Biochemist: The target is a Mop domain-containing protein from Bacteroidota, with this sequence: MNSIQGKISSIETSGSLSLVGIETGAIHLTSIVIDTPDSLPLLKIGNEVQAIFKETEVAIGLEEKQKISLQNQLPGTVKRIEVSELLTKVVIQIETNEISSIITTKALQTLGLVEGMSVTALIKTNEIMISE

The starting minibinder is: PKTVREIMESYFEQVKDSESEEEFEERMDEIIDELVEELKDQVDVDPDELRVLVRNSFYQMRIDYKKNQ

Co-folded model of the target and the binder:
């Protein structure tokens, strides 16, 4: 599990859905959750929260920005690569935060990832969870 | 009438004491279609997307539940 601490900067609610903006430093994260401020009081602008997402849900792109529907595009640098036979864990430094991505070892080879390389972490809005 | 959160919490009670993440996922998979069916008329979301949001809500509830154990 990855975790980034930030503050809720925006909340847009429609029915039982909320689109939540979370900011820390220059990082901006967007999460869509099936909760509202009325059903989950944690959802309040200014609240400190943890943005939580699985390592398996982090994609890696080589371009600084991708023209795709993935709203969370976090530029960073490959800090460490932990290779296994079928799976590889890539640790990415994003400002003061570290996040991990689990990809296939074939994907590592296809992308040509090495330590120190500039990459972009890509996460869908519906894969970002919000916790205290 | 029950809210979306109250409905989700009632189903979560059925899986909250799972011993492992693998067991939690198996038990969640057994109930998730019924939960999505119960929620579909209260949420204007495609059932496939609703399933993803519900799964992630369950993982968040499990994280919070374990912190309070």
């Amino acid at each position: 599990m990855n975790s980034i601490q930030g503050k809720i900067s925006s909340i847009e609610t429609s029915g039982s859905l909320s689109l939540v903006g979370i900011e820390t430093g220059a990082i901006h994260l967007t999460s869509i959750v099936i909760d509202t401020p009325d059903s989950l009081p944690l959802l309040k602008i200014g609240n400190e929260v943890q943005a939580i997402f699985k390592e398996t849900e982090v994609a890696i792109g080589l371009e600084e920005k991708q023209k795709i529907s993935l709203q969370n595009q976090l530029p960073g640098t490959v800090k460490r690569i932990e290779v296994s036979e079928l799976l590889t864990k890539v640790v990415i430094q994003i400002e003061t935060n570290e996040i991990s991505s689990i990809i296939t070892t074939k994907a590592l080879q296809t992308l040509g990832l090495v330590e120190g390389m500039s990459v972009t972490a890509l996460i869908k809005t519906n894969e970002i969870m919000i916790s205290e | 009438p029950k809210t979306v959160r109250e409905i989700m919490e009632s189903y979560f009670e059925q899986v909250k004491d799972s011993e492992s993440e693998e067991e939690f996922e198996e038990r969640m998979d057994e109930i998730i279609d019924e939960l999505v069916e119960e929620l579909k008329d209260q949420v204007d979301v495609d059932p496939d997307e609703l399933r993803v949001l519900v799964r992630n809500s369950f993982y968040q509830m499990r994280i919070d539940y374990k912190k309070n154990q």

Structural biologist: All structures and binding changes here are computed predictions, not laboratory measurements.

Biochemist: Is replacing binder Gln60 to Met and Ile63 to Arg a gain, a loss or neutral for binding?

Structural biologist: A predicted gain, and both replacements are kept. The starting design has no reliable placement, but now helix 3, which carries both, settles on the target. Met60 lies against target Ile52, Met129, Ile130 and Ser131, a largely hydrophobic patch that should suit it better than a polar glutamine. Arg63 also meets target Ile52 and hydrogen-bonds to Ser131. Either or both could be responsible.

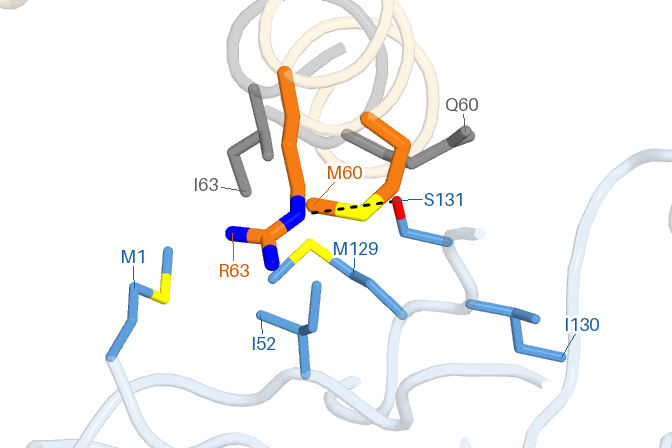
Gln60 to Met and Ile63 to Arg near target Ile52, Met129, Ile130 and Ser131, with old side chains gray, new ones orange and target residues blue. In every panel, a dashed line is a polar contact in that particular model; the text counts only contacts that most of the models share.

Biochemist: What is the verdict on Leu53 to Ala with Met60 to Val?

Structural biologist: Highly detrimental in the prediction, with no dependable docking left. On helix 3, Leu53 rests against target Ile32, Ile34 and Asn126, while Met60 covers the patch around target Met129. Both replacements are shorter and probably cannot fill those spaces.

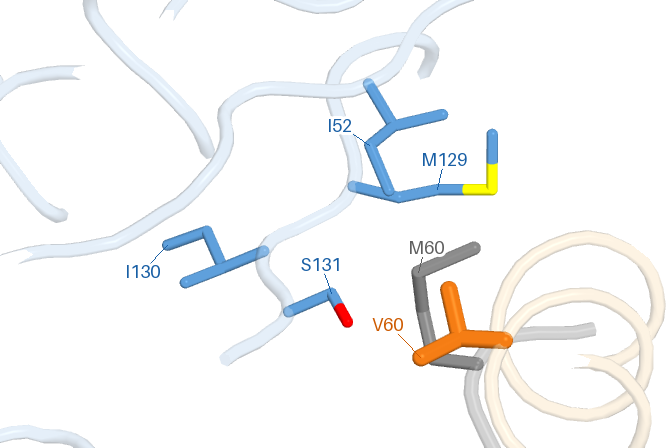
Met60 to Val, with target Ile52, Met129, Ile130 and Ser131.

Biochemist: Does Glu49 to Leu with Tyr59 to Gln weaken binding?

Structural biologist: No, it is predicted to strengthen it, and both helix 3 replacements carry forward. The contacts don't explain why. Glu49 hydrogen-bonds to target Asn126, which Leu49 only grazes. Tyr59 lies against target Lys54 and Met129, whereas Gln59 just brushes Met129. Binder Val4 also loses target Ser16.

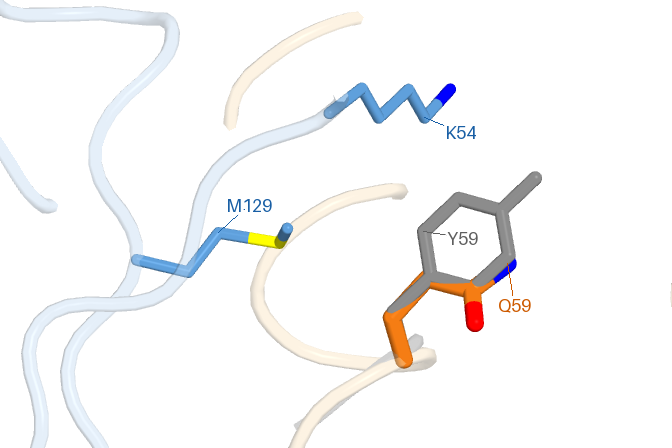
Tyr59 to Gln, with target Lys54 and Met129.

Biochemist: Does the Arg63 to Ile variant outperform the best design so far?

Structural biologist: No, it is predicted to underperform badly, with no convincing placement. Arg63 here hydrogen-bonds to target Gln50 and leans on Ile52. Isoleucine is hydrophobic but has neither the reach nor the polar tip, and this lone reversal suggests that those matter.

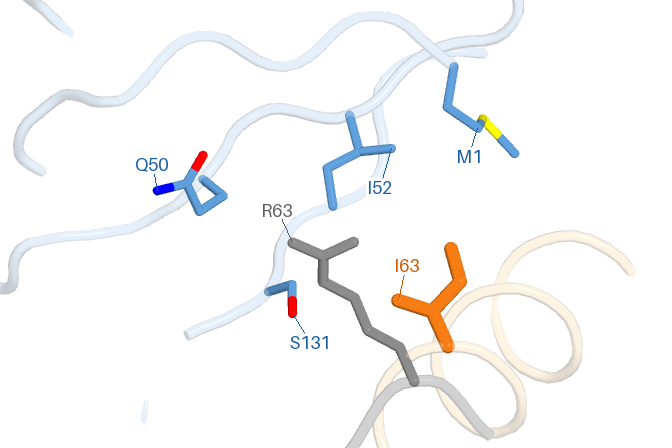
Arg63 to Ile, with target Gln50, Ile52 and Ser131.

Biochemist: Were the binder to carry Val52 to Tyr and Asn56 to Asp, how would it fare?

Structural biologist: Likely far worse, as the predicted docking becomes uncertain. On helix 3, Val52 skims target Asn126 and Glu127, while Asn56 hydrogen-bonds to the backbone of target Asn126 and contacts Met129. Aspartate cannot donate a side-chain hydrogen bond and brings negative charge near target Glu127. Tyrosine may also be too bulky.

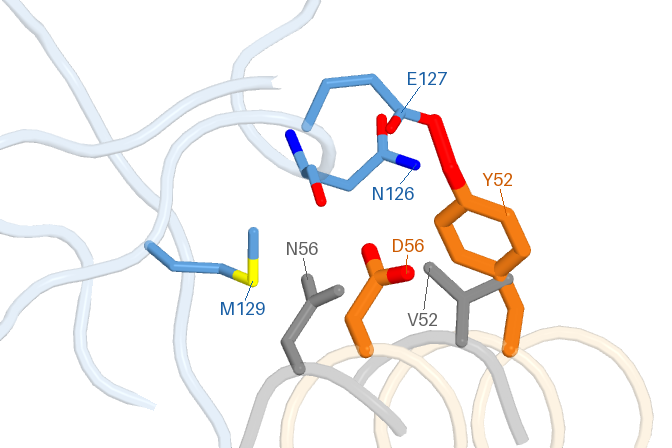
Asn56 to Asp and Val52 to Tyr, with target Asn126, Glu127 and Met129.

Biochemist: How would you label Leu49 to Arg with Leu50 to Phe: gain, loss or neutral?

Structural biologist: A large predicted loss. Arg49 gives up leucine's light touch on target Asn126, and binder Met60 loses target Ser131. Phe50 makes fuller contact with target Ile34 than leucine does, so extra packing at one spot on helix 3 does not guarantee a better design.

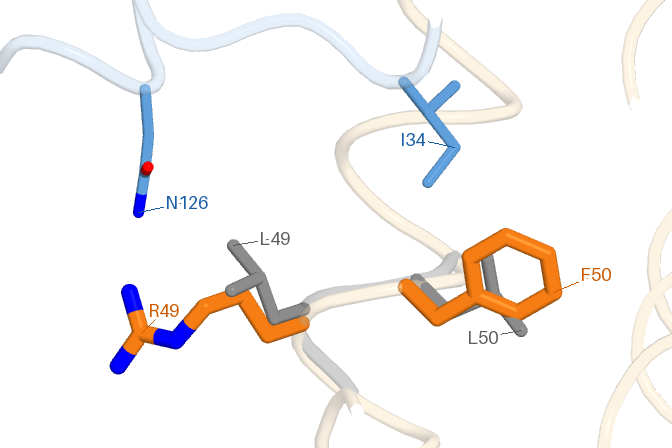
Leu50 to Phe and Leu49 to Arg, with target Ile34 and Asn126.

Biochemist: Your verdict on Arg63 to Thr with Lys67 to Arg?

Structural biologist: Strongly detrimental, as modelled, and no clear arrangement emerges. Arg63 hydrogen-bonds to target Gln50, and Lys67, near the end of helix 3, to the backbone of target Glu132. Arg67 keeps the positive charge, so I suspect the short threonine, though this pair cannot establish that.

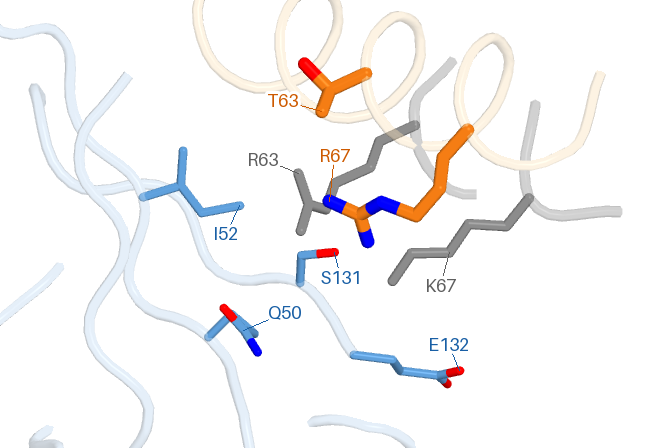
Arg63 to Thr and Lys67 to Arg, with target Gln50, Ile52, Ser131 and Glu132.

Biochemist: Is binding weakened by Val52 to Asn with Asp64 to Lys?

Structural biologist: No, computed binding improves, and both are kept. Asn52 hydrogen-bonds to target Asn126 and Glu127, which valine hardly reaches. Further along helix 3, Asp64 sits near the like charge of target Glu132, whereas Lys64 forms a salt bridge with it. Either could help. Binder Val43 also gains contact with target Ile34, and Leu49 and Leu53 with target Asn126, although Lys67 loses its hydrogen bond.

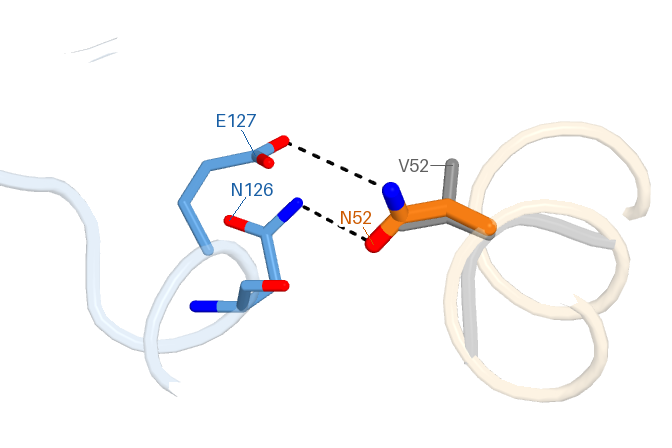
Val52 to Asn, with target Asn126 and Glu127.

Biochemist: Does Leu50 to Asp beat the best design so far?

Structural biologist: No, it falls far behind in the prediction, without a trustworthy placement. Leu50 only grazes target Ile34, so that contact hardly accounts for it. Burying a charge in hydrophobic surroundings may be costly, or aspartate may unsettle helix 3.

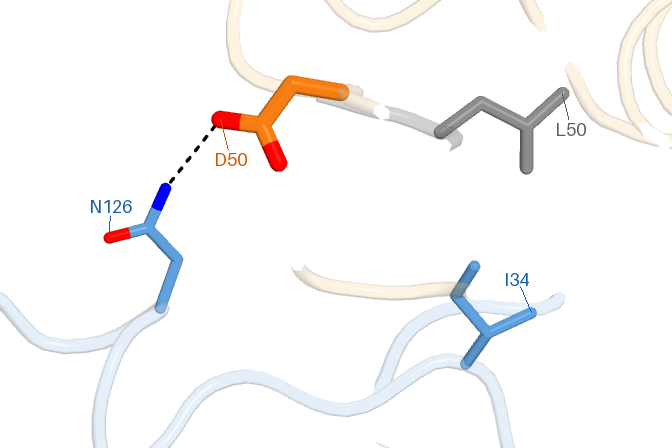
Leu50 to Asp, with target Ile34 and Asn126.

Biochemist: How would the binder fare with Arg5 to His and Arg63 to Thr?

Structural biologist: Likely much worse, with no reliable complex predicted. Arg5, on helix 1, forms a salt bridge with target Asp35 and touches Ser39. Arg63 now hydrogen-bonds to both target Gln50 and Ser131. A mostly neutral histidine and a short threonine probably cannot maintain those links.

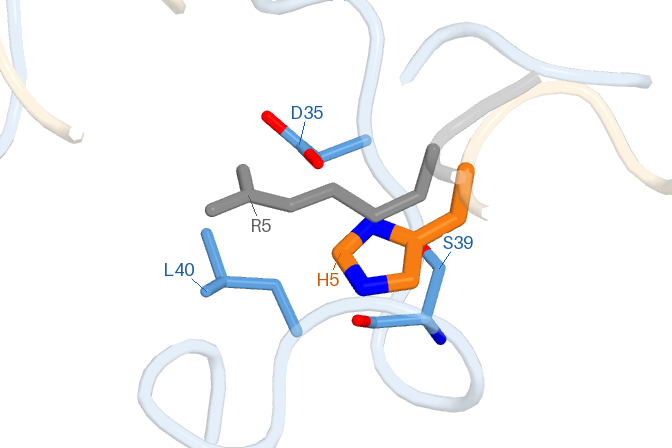
Arg5 to His, with target Asp35, Ser39 and Leu40.

Biochemist: Gain, loss or neutral for Arg5 to Leu with Arg63 to Tyr?

Structural biologist: A large computed loss, again with uncertain docking. Leucine cannot pair with target Asp35, and tyrosine's rigid ring is unlikely to reproduce arginine's hydrogen bonds to target Gln50 and Ser131. Their separate costs are unknown.

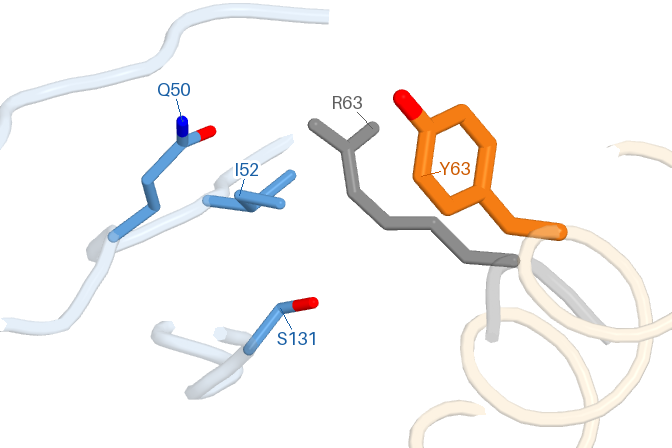
Arg63 to Tyr, with target Gln50, Ile52 and Ser131.

Biochemist: And the verdict on Met61 to Tyr with Arg63 to Ile?

Structural biologist: Predicted to be very detrimental. Neither residue at position 61, on helix 3, engages the target consistently, and Ile63 holds none of arginine's contacts. Binder Val4 and Val43 also lose target Ile34, and Gln59 loses target Met129. This fits the earlier result for Ile63 alone, though tyrosine may contribute.

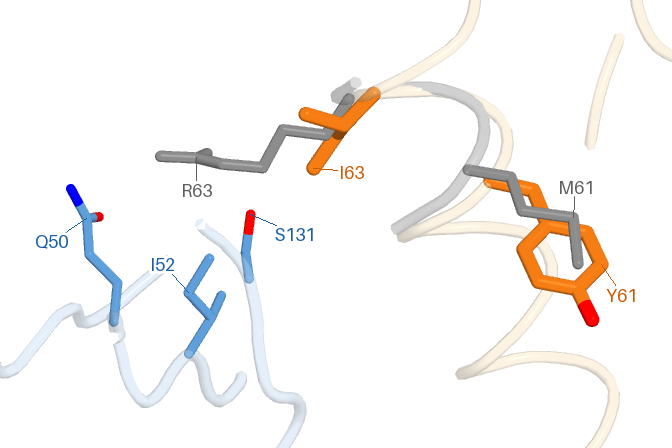
Arg63 to Ile and Met61 to Tyr, with target Gln50, Ile52 and Ser131.

Biochemist: Does Met8 to Val weaken binding?

Structural biologist: No, predicted binding looks unaffected, and Met8 stays. It reaches from helix 1 to target Ile34, a contact the shorter valine does not hold. Binder Val43 loses the same partner, so some packing there appears dispensable.

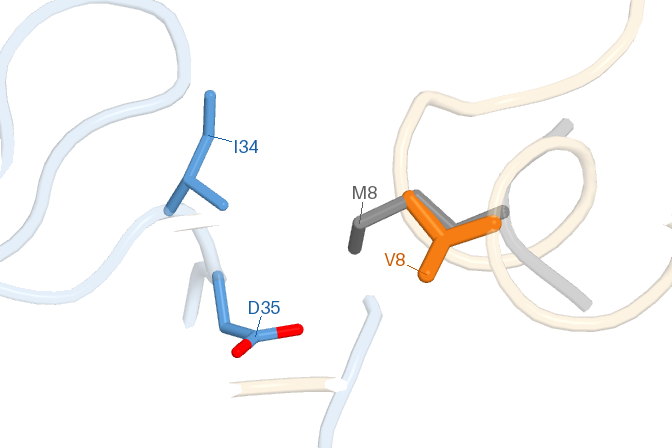
Met8 to Val, with target Ile34 and Asp35.

Biochemist: Does Gln42 to Lys with Asn52 to Asp outperform the best design so far?

Structural biologist: No, it is expected to underperform. Position 42, on helix 2, just brushes target Ser16 either way. Asp52 loses asparagine's hydrogen bonds to target Asn126 and Glu127 and puts a negative charge near that glutamate, which seems the likelier cause.

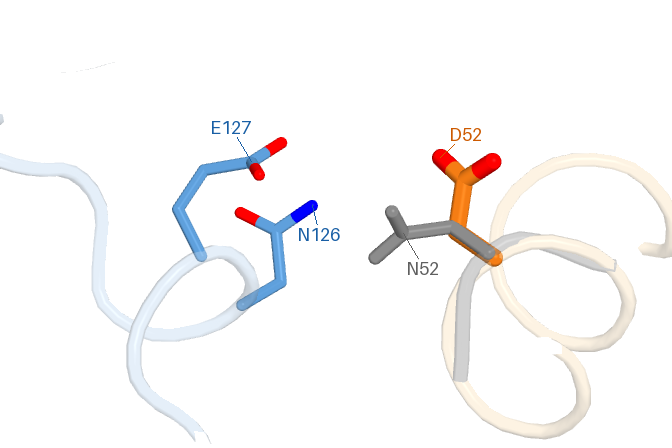
Asn52 to Asp, with target Asn126 and Glu127.

Biochemist: Suppose the binder carries Val54 to Ile and Ser57 to Tyr. How does it fare?

Structural biologist: Far worse, by prediction. Both original helix 3 residues lightly touch target Ile34, and Ser57 also target Asp35. Ile54 has no lasting contact, and Tyr57 skims target Met129. Binder Arg5 gains target Leu40, and Asn56 gains hydrogen bonds to target Lys54 and Glu127, but binder Leu53, Gln59 and Met60 lose target Ile32, Met129 and Ile130, respectively. The added bulk may shift the helix off its hydrophobic seat.

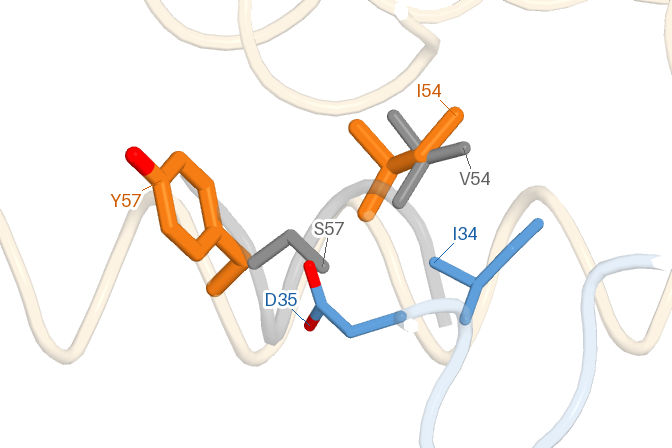
Ser57 to Tyr and Val54 to Ile, with target Ile34 and Asp35.

Biochemist: Would you call Arg5 to Pro with Val43 to Ala a gain, a loss or neutral?

Structural biologist: A predicted loss. Pro5 still meets target Ser39 but forfeits the salt bridge to Asp35. In a binder loop, Ala43 only grazes target Ser16 and Ile34, where valine sits firmly against Ile34, and binder Met8 loses that residue too. Lost charge pairing and thinner packing may both count.

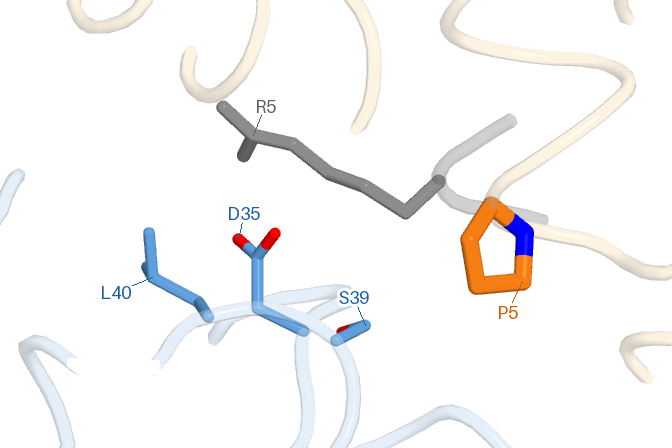
Arg5 to Pro, with target Asp35, Ser39 and Leu40.

Biochemist: What is your verdict on Val43 to His with Asn56 to Ile?

Structural biologist: Severely detrimental in the prediction, leaving no credible placement. Histidine puts a larger, polar ring where valine meets target Ile34. Isoleucine might still cover target Met129, but its side chain cannot make Asn56's hydrogen bond to the backbone of target Asn126. Either could be to blame.

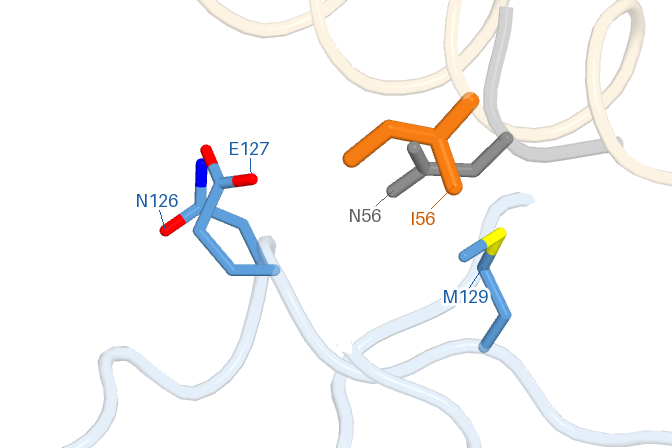
Asn56 to Ile, with target Asn126, Glu127 and Met129.

Biochemist: Does Phe58 to Leu weaken binding?

Structural biologist: No, modelled binding strengthens, and Leu58 is kept. Neither side chain has a persistent contact with the target, so the contacts offer no explanation. Leucine might change how helix 3 fits against the rest of the binder, but that is conjecture.

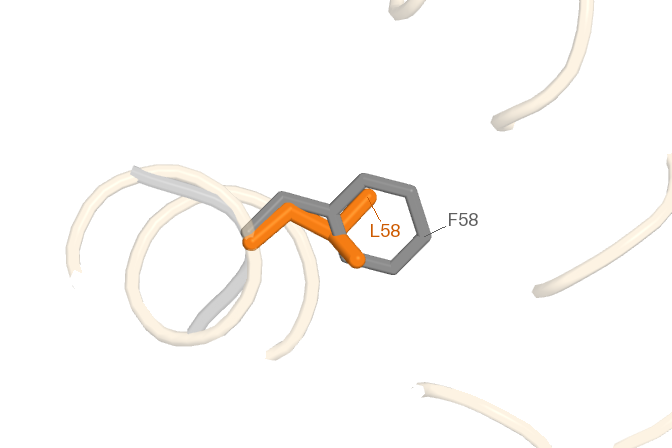
Phe58 to Leu, with no target residue close enough to be drawn.

Biochemist: Does Val54 to Leu with Arg63 to Val do better than the best design so far?

Structural biologist: No, it is predicted to do worse. Position 54 grazes target Ile34 either way. Val63 only brushes target Ser131, giving up arginine's hydrogen bonds and its contact with target Ile52, which probably accounts for the decline.

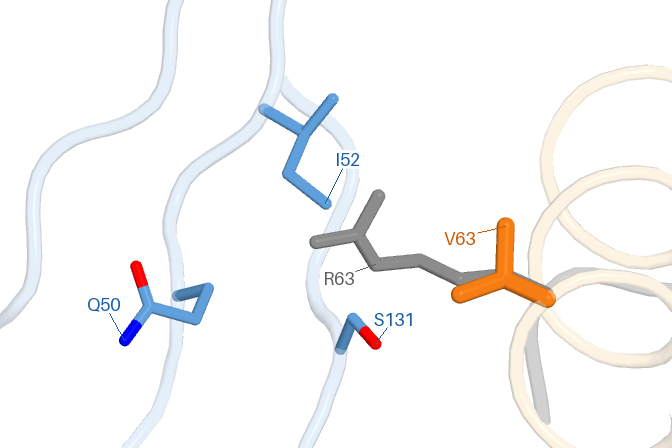
Arg63 to Val, with target Gln50, Ile52 and Ser131.

Biochemist: Which design is best overall?

Structural biologist: The one combining Glu49 to Leu, Val52 to Asn, Phe58 to Leu, Tyr59 to Gln, Gln60 to Met, Ile63 to Arg and Asp64 to Lys. It is predicted to bind far better than the starting design, with a confidently modelled interface.

Its sequence is: PKTVREIMESYFEQVKDSESEEEFEERMDEIIDELVEELKDQVDVDPDLLRNLVRNSLQMMRRKYKKNQ

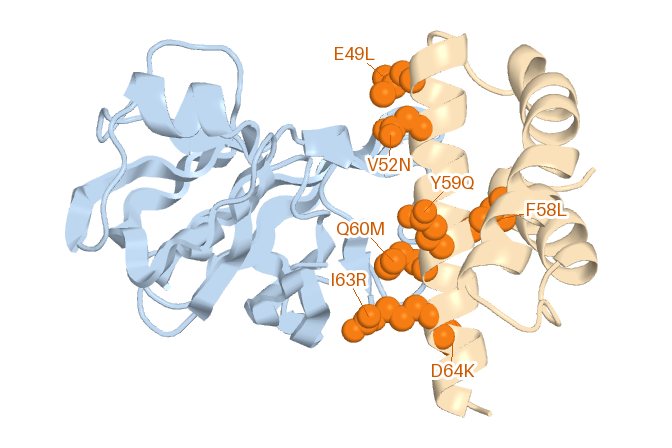
The whole final complex, with the target pale blue, the binder pale orange and side chains that differ from the start as orange spheres.

Biochemist: So what does this target want from a binder?

Structural biologist: The predictions favor an interface carried by helix 3, with sizeable hydrophobic side chains at its centre: Leu53 against target Ile32 and Ile34, and Met60 against target Ile52, Met129 and Ile130.

Around these, they favor hydrogen-bond donors and positive charges. Arg63, reaching target Gln50 and Ser131, has the firmest support, since every variant replacing it fares worse. Neutral amides suit binder positions 52 and 56, beside target Asn126. Lys64 and Lys67 engage target Glu132, and Arg5 pairs with target Asp35. Binder Val4 and Met8 add packing on target Ile34, Val45 on target Leu17, and Leu49 on target Asn126. Away from the interface, leucine is preferred to phenylalanine at 58.

The predictions argue against aspartate at binder positions 50, 52, 56 and 64, shrinking 53 and 60 together, enlarging 54 and 57 together, and giving up the arginines at 5 and 63. Most of those lessons come from paired replacements, so they are firmer for the combinations than for any single residue.